Client: The target is a STAS domain-containing protein from Streptomyces.

Target sequence: MLITHALDRGTLTVKVLHGLDITNRAAVAFQIEALVTTHHPEQVVLELPAGEPGPATLSAMARTQRMCRSLDIAFTVTGAPAHTQEADSQAPERLATGARRDR

Starting minibinder: SELESLSEEELQEYLLARDIIDFVRDAGYEPLTIEEAKAFGRFMFRKMKEKGGGRYYPTDKDFDEWLKEFRKIIRQ

A model of the two together, with the target as the first chain:
Amino acid sequence: MLITHALDRGTLTVKVLHGLDITNRAAVAFQIEALVTTHHPEQVVLELPAGEPGPATLSAMARTQRMCRSLDIAFTVTGAPAHTQEADSQAPERLATGARRDR
Amino acid sequence: SELESLSEEELQEYLLARDIIDFVRDAGYEPLTIEEAKAFGRFMFRKMKEKGGGRYYPTDKDFDEWLKEFRKIIRQ
């Protein structure tokens, strides 16, 4: 299993479970495309696994972004900060703090 | 062939470069050569690291701005 998904009020959230490589980057992109064509979301949020993304990950994101742009779907990428929330662990300098700023 | 002799990391860099070329073409900008796209891929990773410690992912606006910045660098 390469991804899981959740659909909530027009938002398709896709969680990539493992680091991507040459052998699975295209399959992940195709699975996301299938979800988009099935559910017709207003936006897609791609949640990446922990760690720094590599070229295969950026490639899959670029393919997904191209598809979403052509369909007028909002596309956002996050790291895996949601799993590191306070209940599980501290939110470190990864992407966990991006949208929560109130300054 | 030289592609078959590339390390996995080098091959992944090449495949990303091809996706960059496609994205640039779809956006209607001047095309990048394969070598320019490889260099832009490395430039993108450096920008991601500088902007958020390697965990920052480019938005659509970031991509456009970073591409413009990159072209200024390689042209001059």

All structures and binding effects here are computed rather than measured.

What does the binder replacement Leu16Val do?

Consultant: It is predicted to weaken binding. Leu16, in the binder's first helix, rests against target Pro55, Leu58 and Ser59, and the shorter valine probably reaches them less well. The candidate has no reliable modelled placement, so the starting design remains the parent.

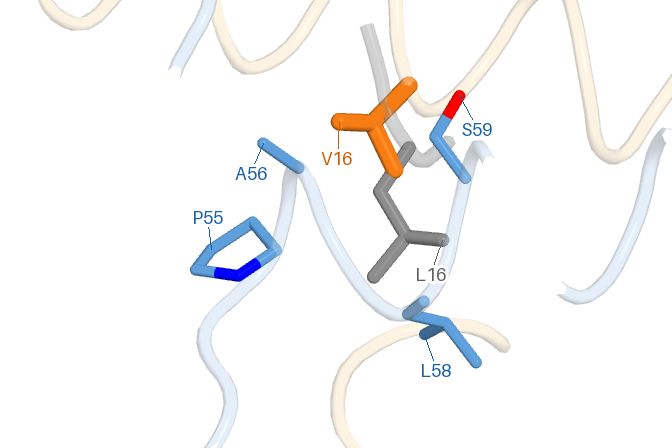
Leu16Val near target Pro55, Leu58 and Ser59, with the old side chain gray, the new one orange and target residues blue. Here and below, any dashes link polar atoms that lie close in one sampled model; a bond that most other predictions lack is treated as absent in the text.

Client: What about Arg55Asp, in the binder's loop?

Consultant: Predicted binding is much weaker. Arg55 has no consistent target partner and the candidate's placement is uncertain, so contacts don't explain it. Reversing the charge may matter with target Glu52 nearby.

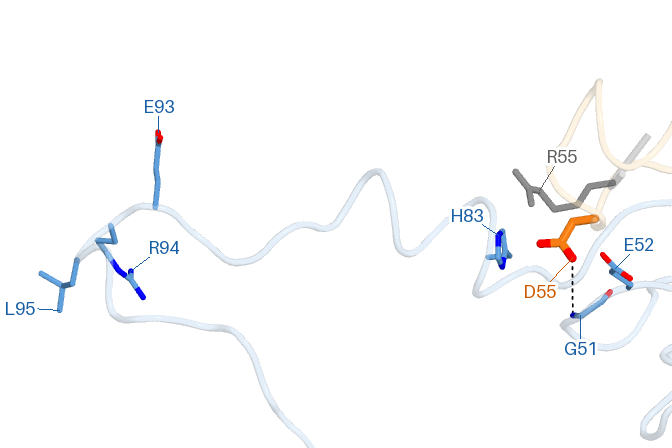
Arg55Asp with target Glu52, Glu93 and Arg94.

Client: And Arg55Lys with Tyr57Val?

Consultant: That pair is computed to be strongly unfavorable, leaving no clear binding arrangement. Lysine preserves the charge, so suspicion falls on losing the loop's Tyr57 ring, which lies against target Met61 and Val77. Either replacement could contribute, though.

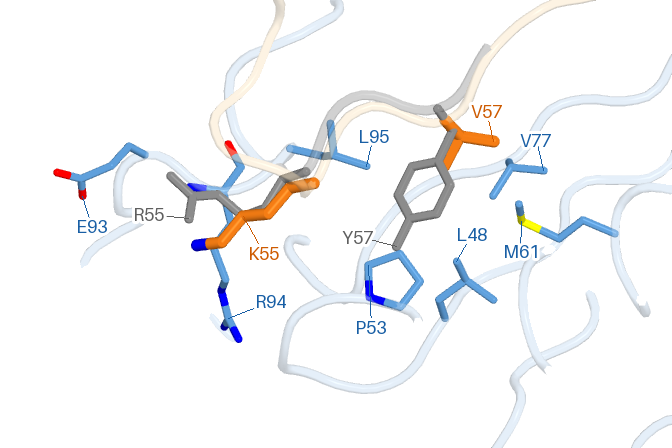
Arg55Lys and Tyr57Val overlaid on the parent's pose, with target Pro53, Met61 and Val77.

Client: How do Glu8Leu and Asp19Ala fare in the first helix?

Consultant: They are predicted to impair binding severely. Glu8 touches target Ile22 but sits near the like-charged Asp21, while binder Asp19 forms a salt bridge with target Arg25 and a hydrogen bond to Ser59. Alanine can make neither, which may outweigh any relief from repulsion. The new contacts are uncertain.

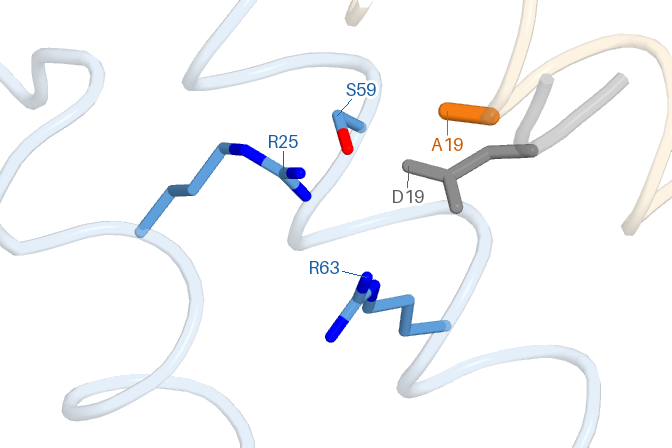
Asp19Ala overlaid on the parent's pose, with target Arg25, Ser59 and Arg63.

Client: What happens with Tyr57Ser alone?

Consultant: It is predicted to diminish binding greatly, and no dependable complex emerges. Serine keeps a hydroxyl but lacks the ring, suggesting that this parent relies on bulky packing against target Met61 and Val77.

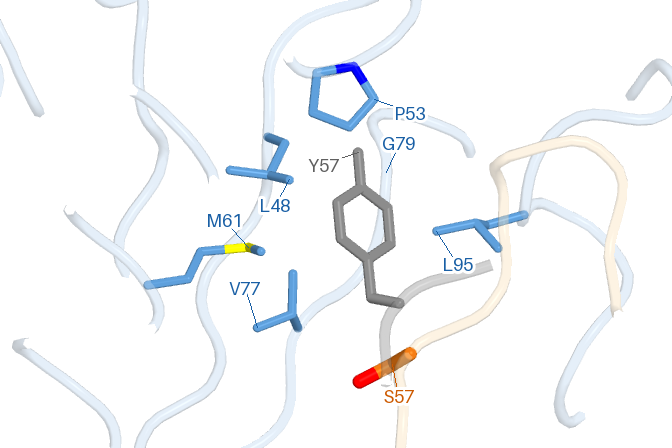
Tyr57Ser overlaid on the parent's pose, with target Met61 and Val77.

Client: Suppose Gln12Glu accompanies Tyr57Ser?

Consultant: Predicted binding is again far weaker than the parent's. Gln12, in the first helix, meets target Ile22, Pro55 and Ala56, but the glutamate cannot be placed with confidence. Tyr57Ser alone produces a large drop, so this says little about Glu12.

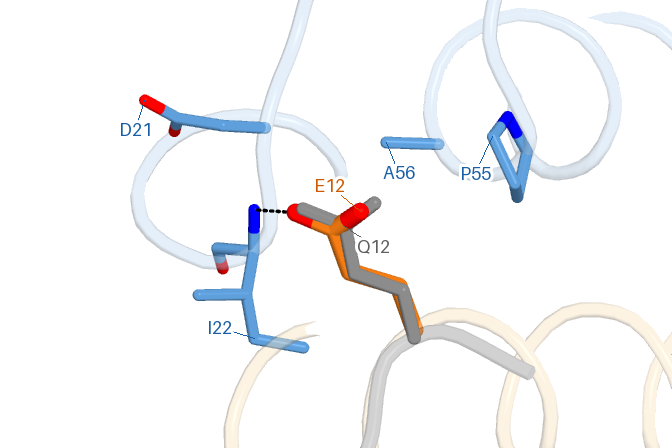
Gln12Glu with target Asp21, Ile22, Pro55 and Ala56.

Client: What about Asp19Thr with Met48Trp?

Consultant: Together they are predicted to weaken binding sharply. Threonine cannot reproduce Asp19's salt bridge to target Arg25. Met48, in the binder's second helix, only grazes target Pro53, and tryptophan may be too bulky there. Without a trustworthy placement, both explanations are tentative.

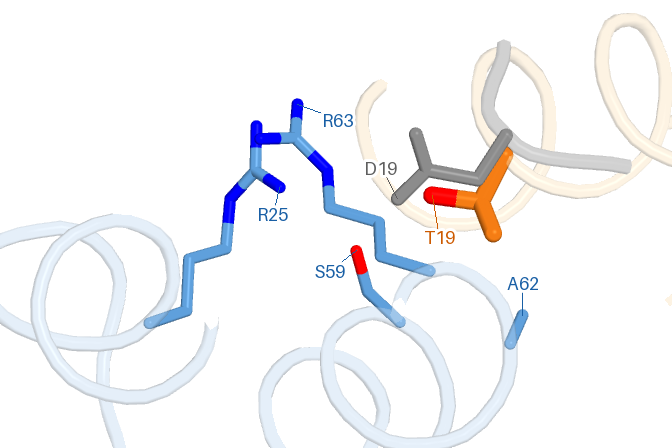
Asp19Thr overlaid on the parent's pose, with target Arg25, Ser59 and Arg63.

Client: And Lys38Ile with Tyr57Lys?

Consultant: This candidate is computed to be highly unfavorable, with its position on the target unresolved. Lys38, in the second helix, has no lasting target contact. The likelier cause is trading Tyr57 for a charged side chain beside the target's nonpolar Met61 and Val77.

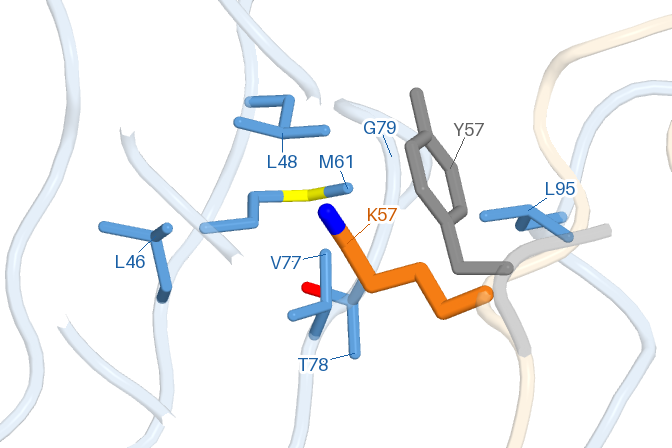
Tyr57Lys overlaid on the parent's pose, with target Met61 and Val77.

Client: How does Leu15Glu with Arg55Ala compare?

Consultant: It is predicted to impair binding. Leu15, in the first helix, leans on target Ile22 and Arg25. Glutamate might pair with the arginine but probably suits the isoleucine poorly. No clear arrangement emerges, and removing binder Arg55 could also contribute.

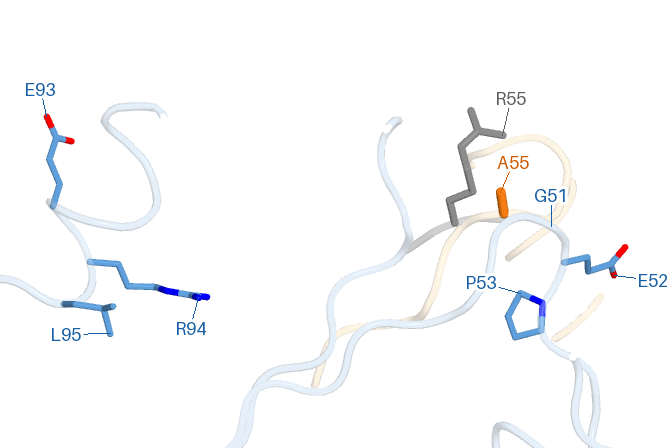
Arg55Ala with target Glu52, Pro53 and Glu93.

Client: What does Pro58Asn do in the loop?

Consultant: It is predicted to strengthen binding greatly, and this candidate becomes the parent. Pro58 has no steady partner, whereas Asn58 hydrogen-bonds to target Gln65, nestles against Val77 and makes a backbone-to-backbone hydrogen bond with that valine. Proline lacks a backbone NH, so replacing it plausibly lets the loop pair with the target's strand.

The binder also shifts. Its Phe45 trades target Pro55 for Glu52 and Pro53, its Met48 reaches target Met61, and its Tyr57 leaves target Met61 and Val77.

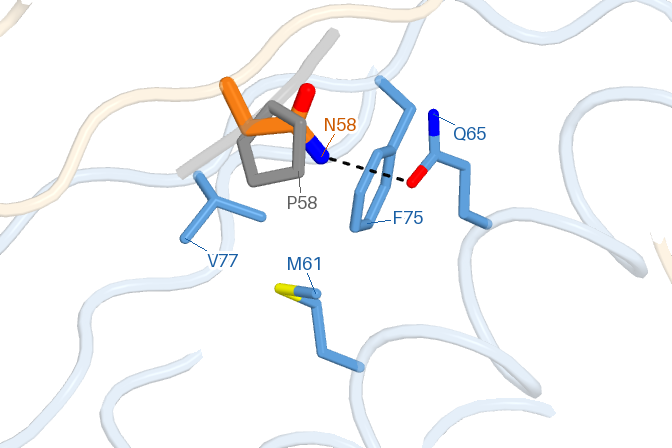
Pro58Asn with target Met61, Gln65, Phe75 and Val77, the old binder overlaid on the new pose.

Client: What about Glu13Leu with Asn58Phe?

Consultant: Predicted binding is weaker than the new parent's. Position 13, in the first helix, just brushes target Pro55 either way. Phe58 keeps the backbone bond and lies against target Met61, Gln65, Phe75 and Val77, but loses the hydrogen bond to Gln65. That polar link may be worth more than the added packing.

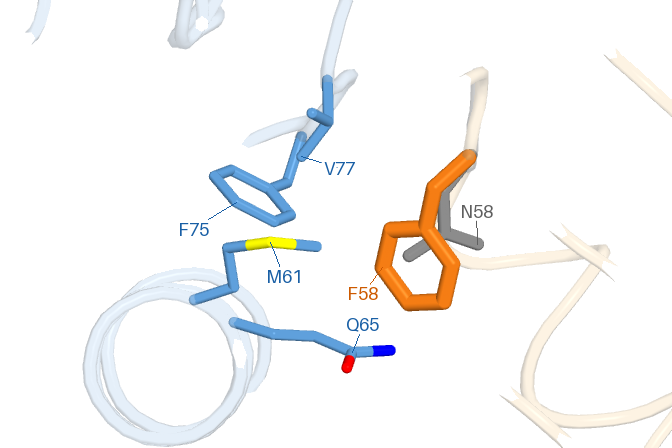
Asn58Phe with target Met61, Gln65, Phe75 and Val77.

Client: And Glu13Val with Ala27Glu, both in the first helix?

Consultant: Predicted binding is essentially unchanged, so the parent stays. Val13 sits more fully against target Pro55, and Glu27 turns a glancing contact with target Arg69 into a salt bridge. However, binder Tyr56 loses its backbone hydrogen bond to target Gly79, perhaps offsetting those gains.

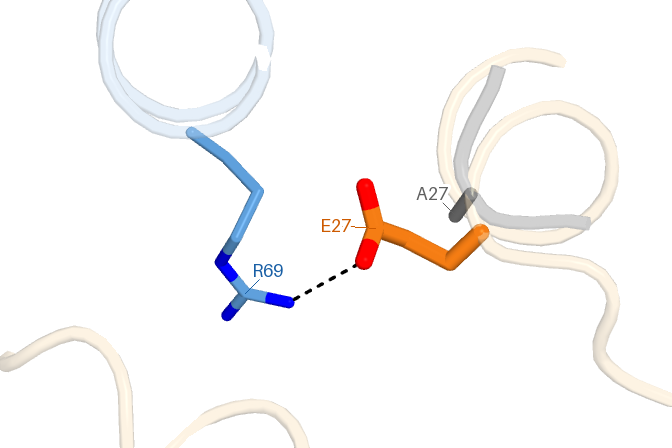
Ala27Glu with target Arg69.

Client: How do Asn58Glu and Asp60Thr fare?

Consultant: They are predicted to diminish binding. Asn58 holds target Gln65 and Val77, and Asp60, in the third helix, hydrogen-bonds to target Gln65 and Arg69. Neither new residue keeps a consistent contact. Binder Tyr57 takes over the backbone bond to Val77, but the link from binder Tyr56 to target Gly79 disappears. This thinner network probably accounts for the decline.

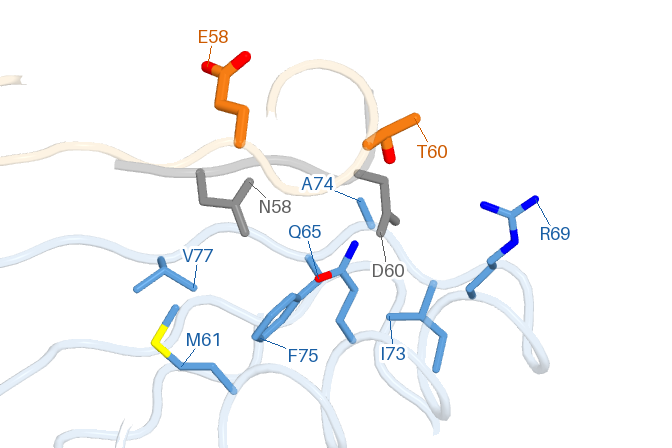
Asn58Glu and Asp60Thr with target Gln65, Arg69 and Val77.

Client: What happens with Gln12Glu and Leu16Phe?

Consultant: They are predicted to improve binding, and both carry forward. Glu12 stays against target Pro55 and Ala56, meets Asp21 and adds a hydrogen bond to the backbone of Ile22. Phe16 keeps target Leu58 and Ser59 while exchanging Pro55 for Ala62. A benefit from longer reach would fit the earlier valine result, but neither replacement can take the credit alone.

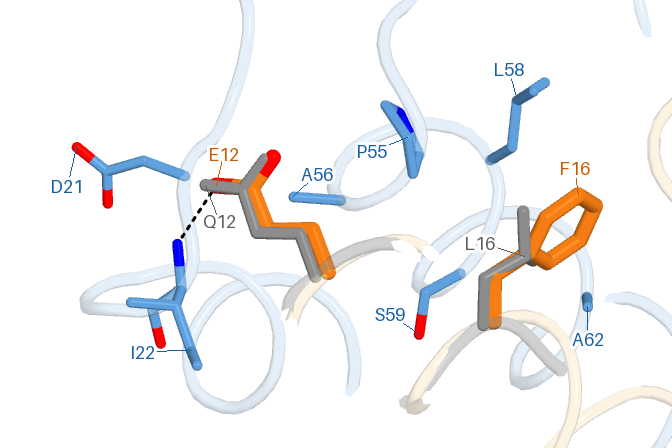
Gln12Glu and Leu16Phe with target Ile22, Pro55, Leu58, Ser59 and Ala62.

Client: And Phe23Leu with Phe45Leu?

Consultant: This pair is predicted to boost binding and joins the parent. Leu23, in the first helix, retains target Gln65 and Arg66 but releases Arg69. Leu45, in the second, retains target Glu52, Pro53 and Leu58. Binder Met48 now reaches target Leu58, binder Tyr56 hydrogen-bonds to Glu52, and binder Tyr57 meets Thr78, although binder Asp60 loses its backbone bond to Arg69. The smaller side chains may let their neighbors settle closer.

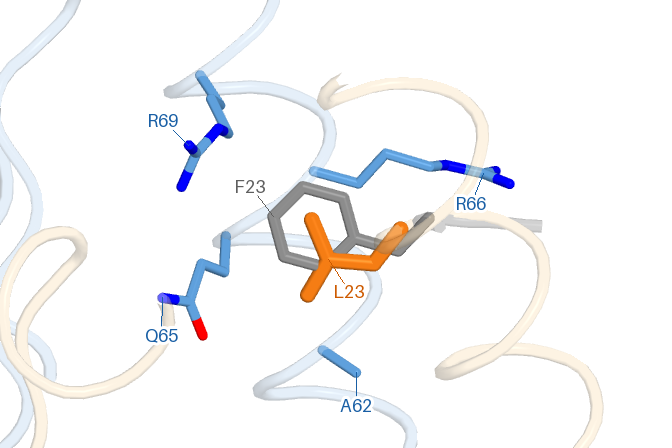
Phe23Leu with target Ala62, Gln65, Arg66 and Arg69.

Client: What about Asp22Glu with Asp64His?

Consultant: Predicted binding is much weaker, so neither is kept. In the first helix, Glu22 preserves the salt bridge to target Arg66. In the third, His64 scarcely reaches target Arg69, with which Asp64 forms a salt bridge. That lost pairing is a plausible cause, though binder Phe16 and Met48 also let go of target Ala62 and Leu58, respectively. New links from binder Asp19 to target Arg25 and binder Ala27 to Arg69 apparently don't compensate.

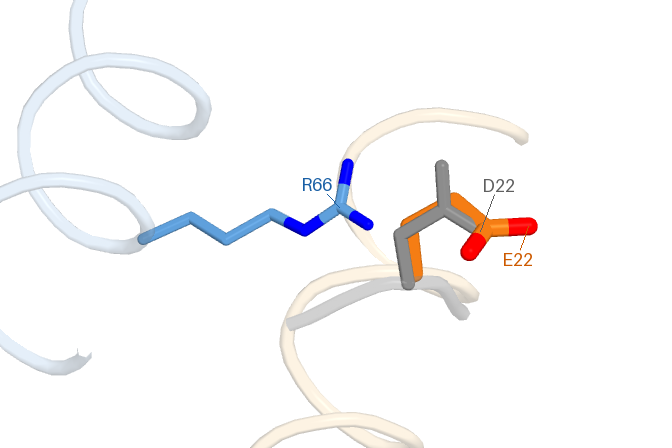
Asp22Glu with target Arg66.

Client: Which design comes out best overall?

Consultant: The one carrying Gln12Glu, Leu16Phe, Phe23Leu, Phe45Leu and Pro58Asn. Its predicted binding is far stronger than the starting design's, and its interface is modelled with confidence.

Final sequence: SELESLSEEELEEYLFARDIIDLVRDAGYEPLTIEEAKAFGRFMLRKMKEKGGGRYYNTDKDFDEWLKEFRKIIRQ

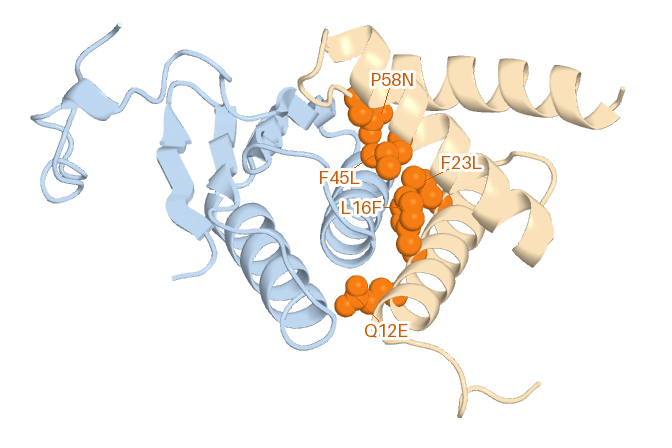
The final complex, with the target pale blue, the binder pale orange and side chains that differ from the start as orange spheres.

Client: So what does this target want from a binder?

Consultant: The predictions favor a loop that pairs with the target's strand, through backbone bonds from binder positions 56 and 58 to target Gly79 and Val77. Asparagine suits position 58, where it also hydrogen-bonds to target Gln65.

They also favor nonpolar packing: binder Leu11 and Leu15 against target Ile22, and binder Phe16, Leu45 and Met48 around target Leu58. Bigger isn't always better, since leucines at 23 and 45 together outperform phenylalanines.

Acidic side chains suit the target's arginine-rich helix. In the final model, binder Asp19 pairs with target Arg63, binder Asp22 and Asp26 with Arg66, and binder Asp60 and Asp64 with Arg69. Elsewhere, binder Glu12 hydrogen-bonds to the target's backbone at Ile22.

The predictions argue against proline at binder position 58 and, at least in the starting design, valine at 16, aspartate at 55 and loss of the ring at 57. Removing the acids at 19, 60 or 64 also looks unfavorable, though that evidence comes only from paired replacements.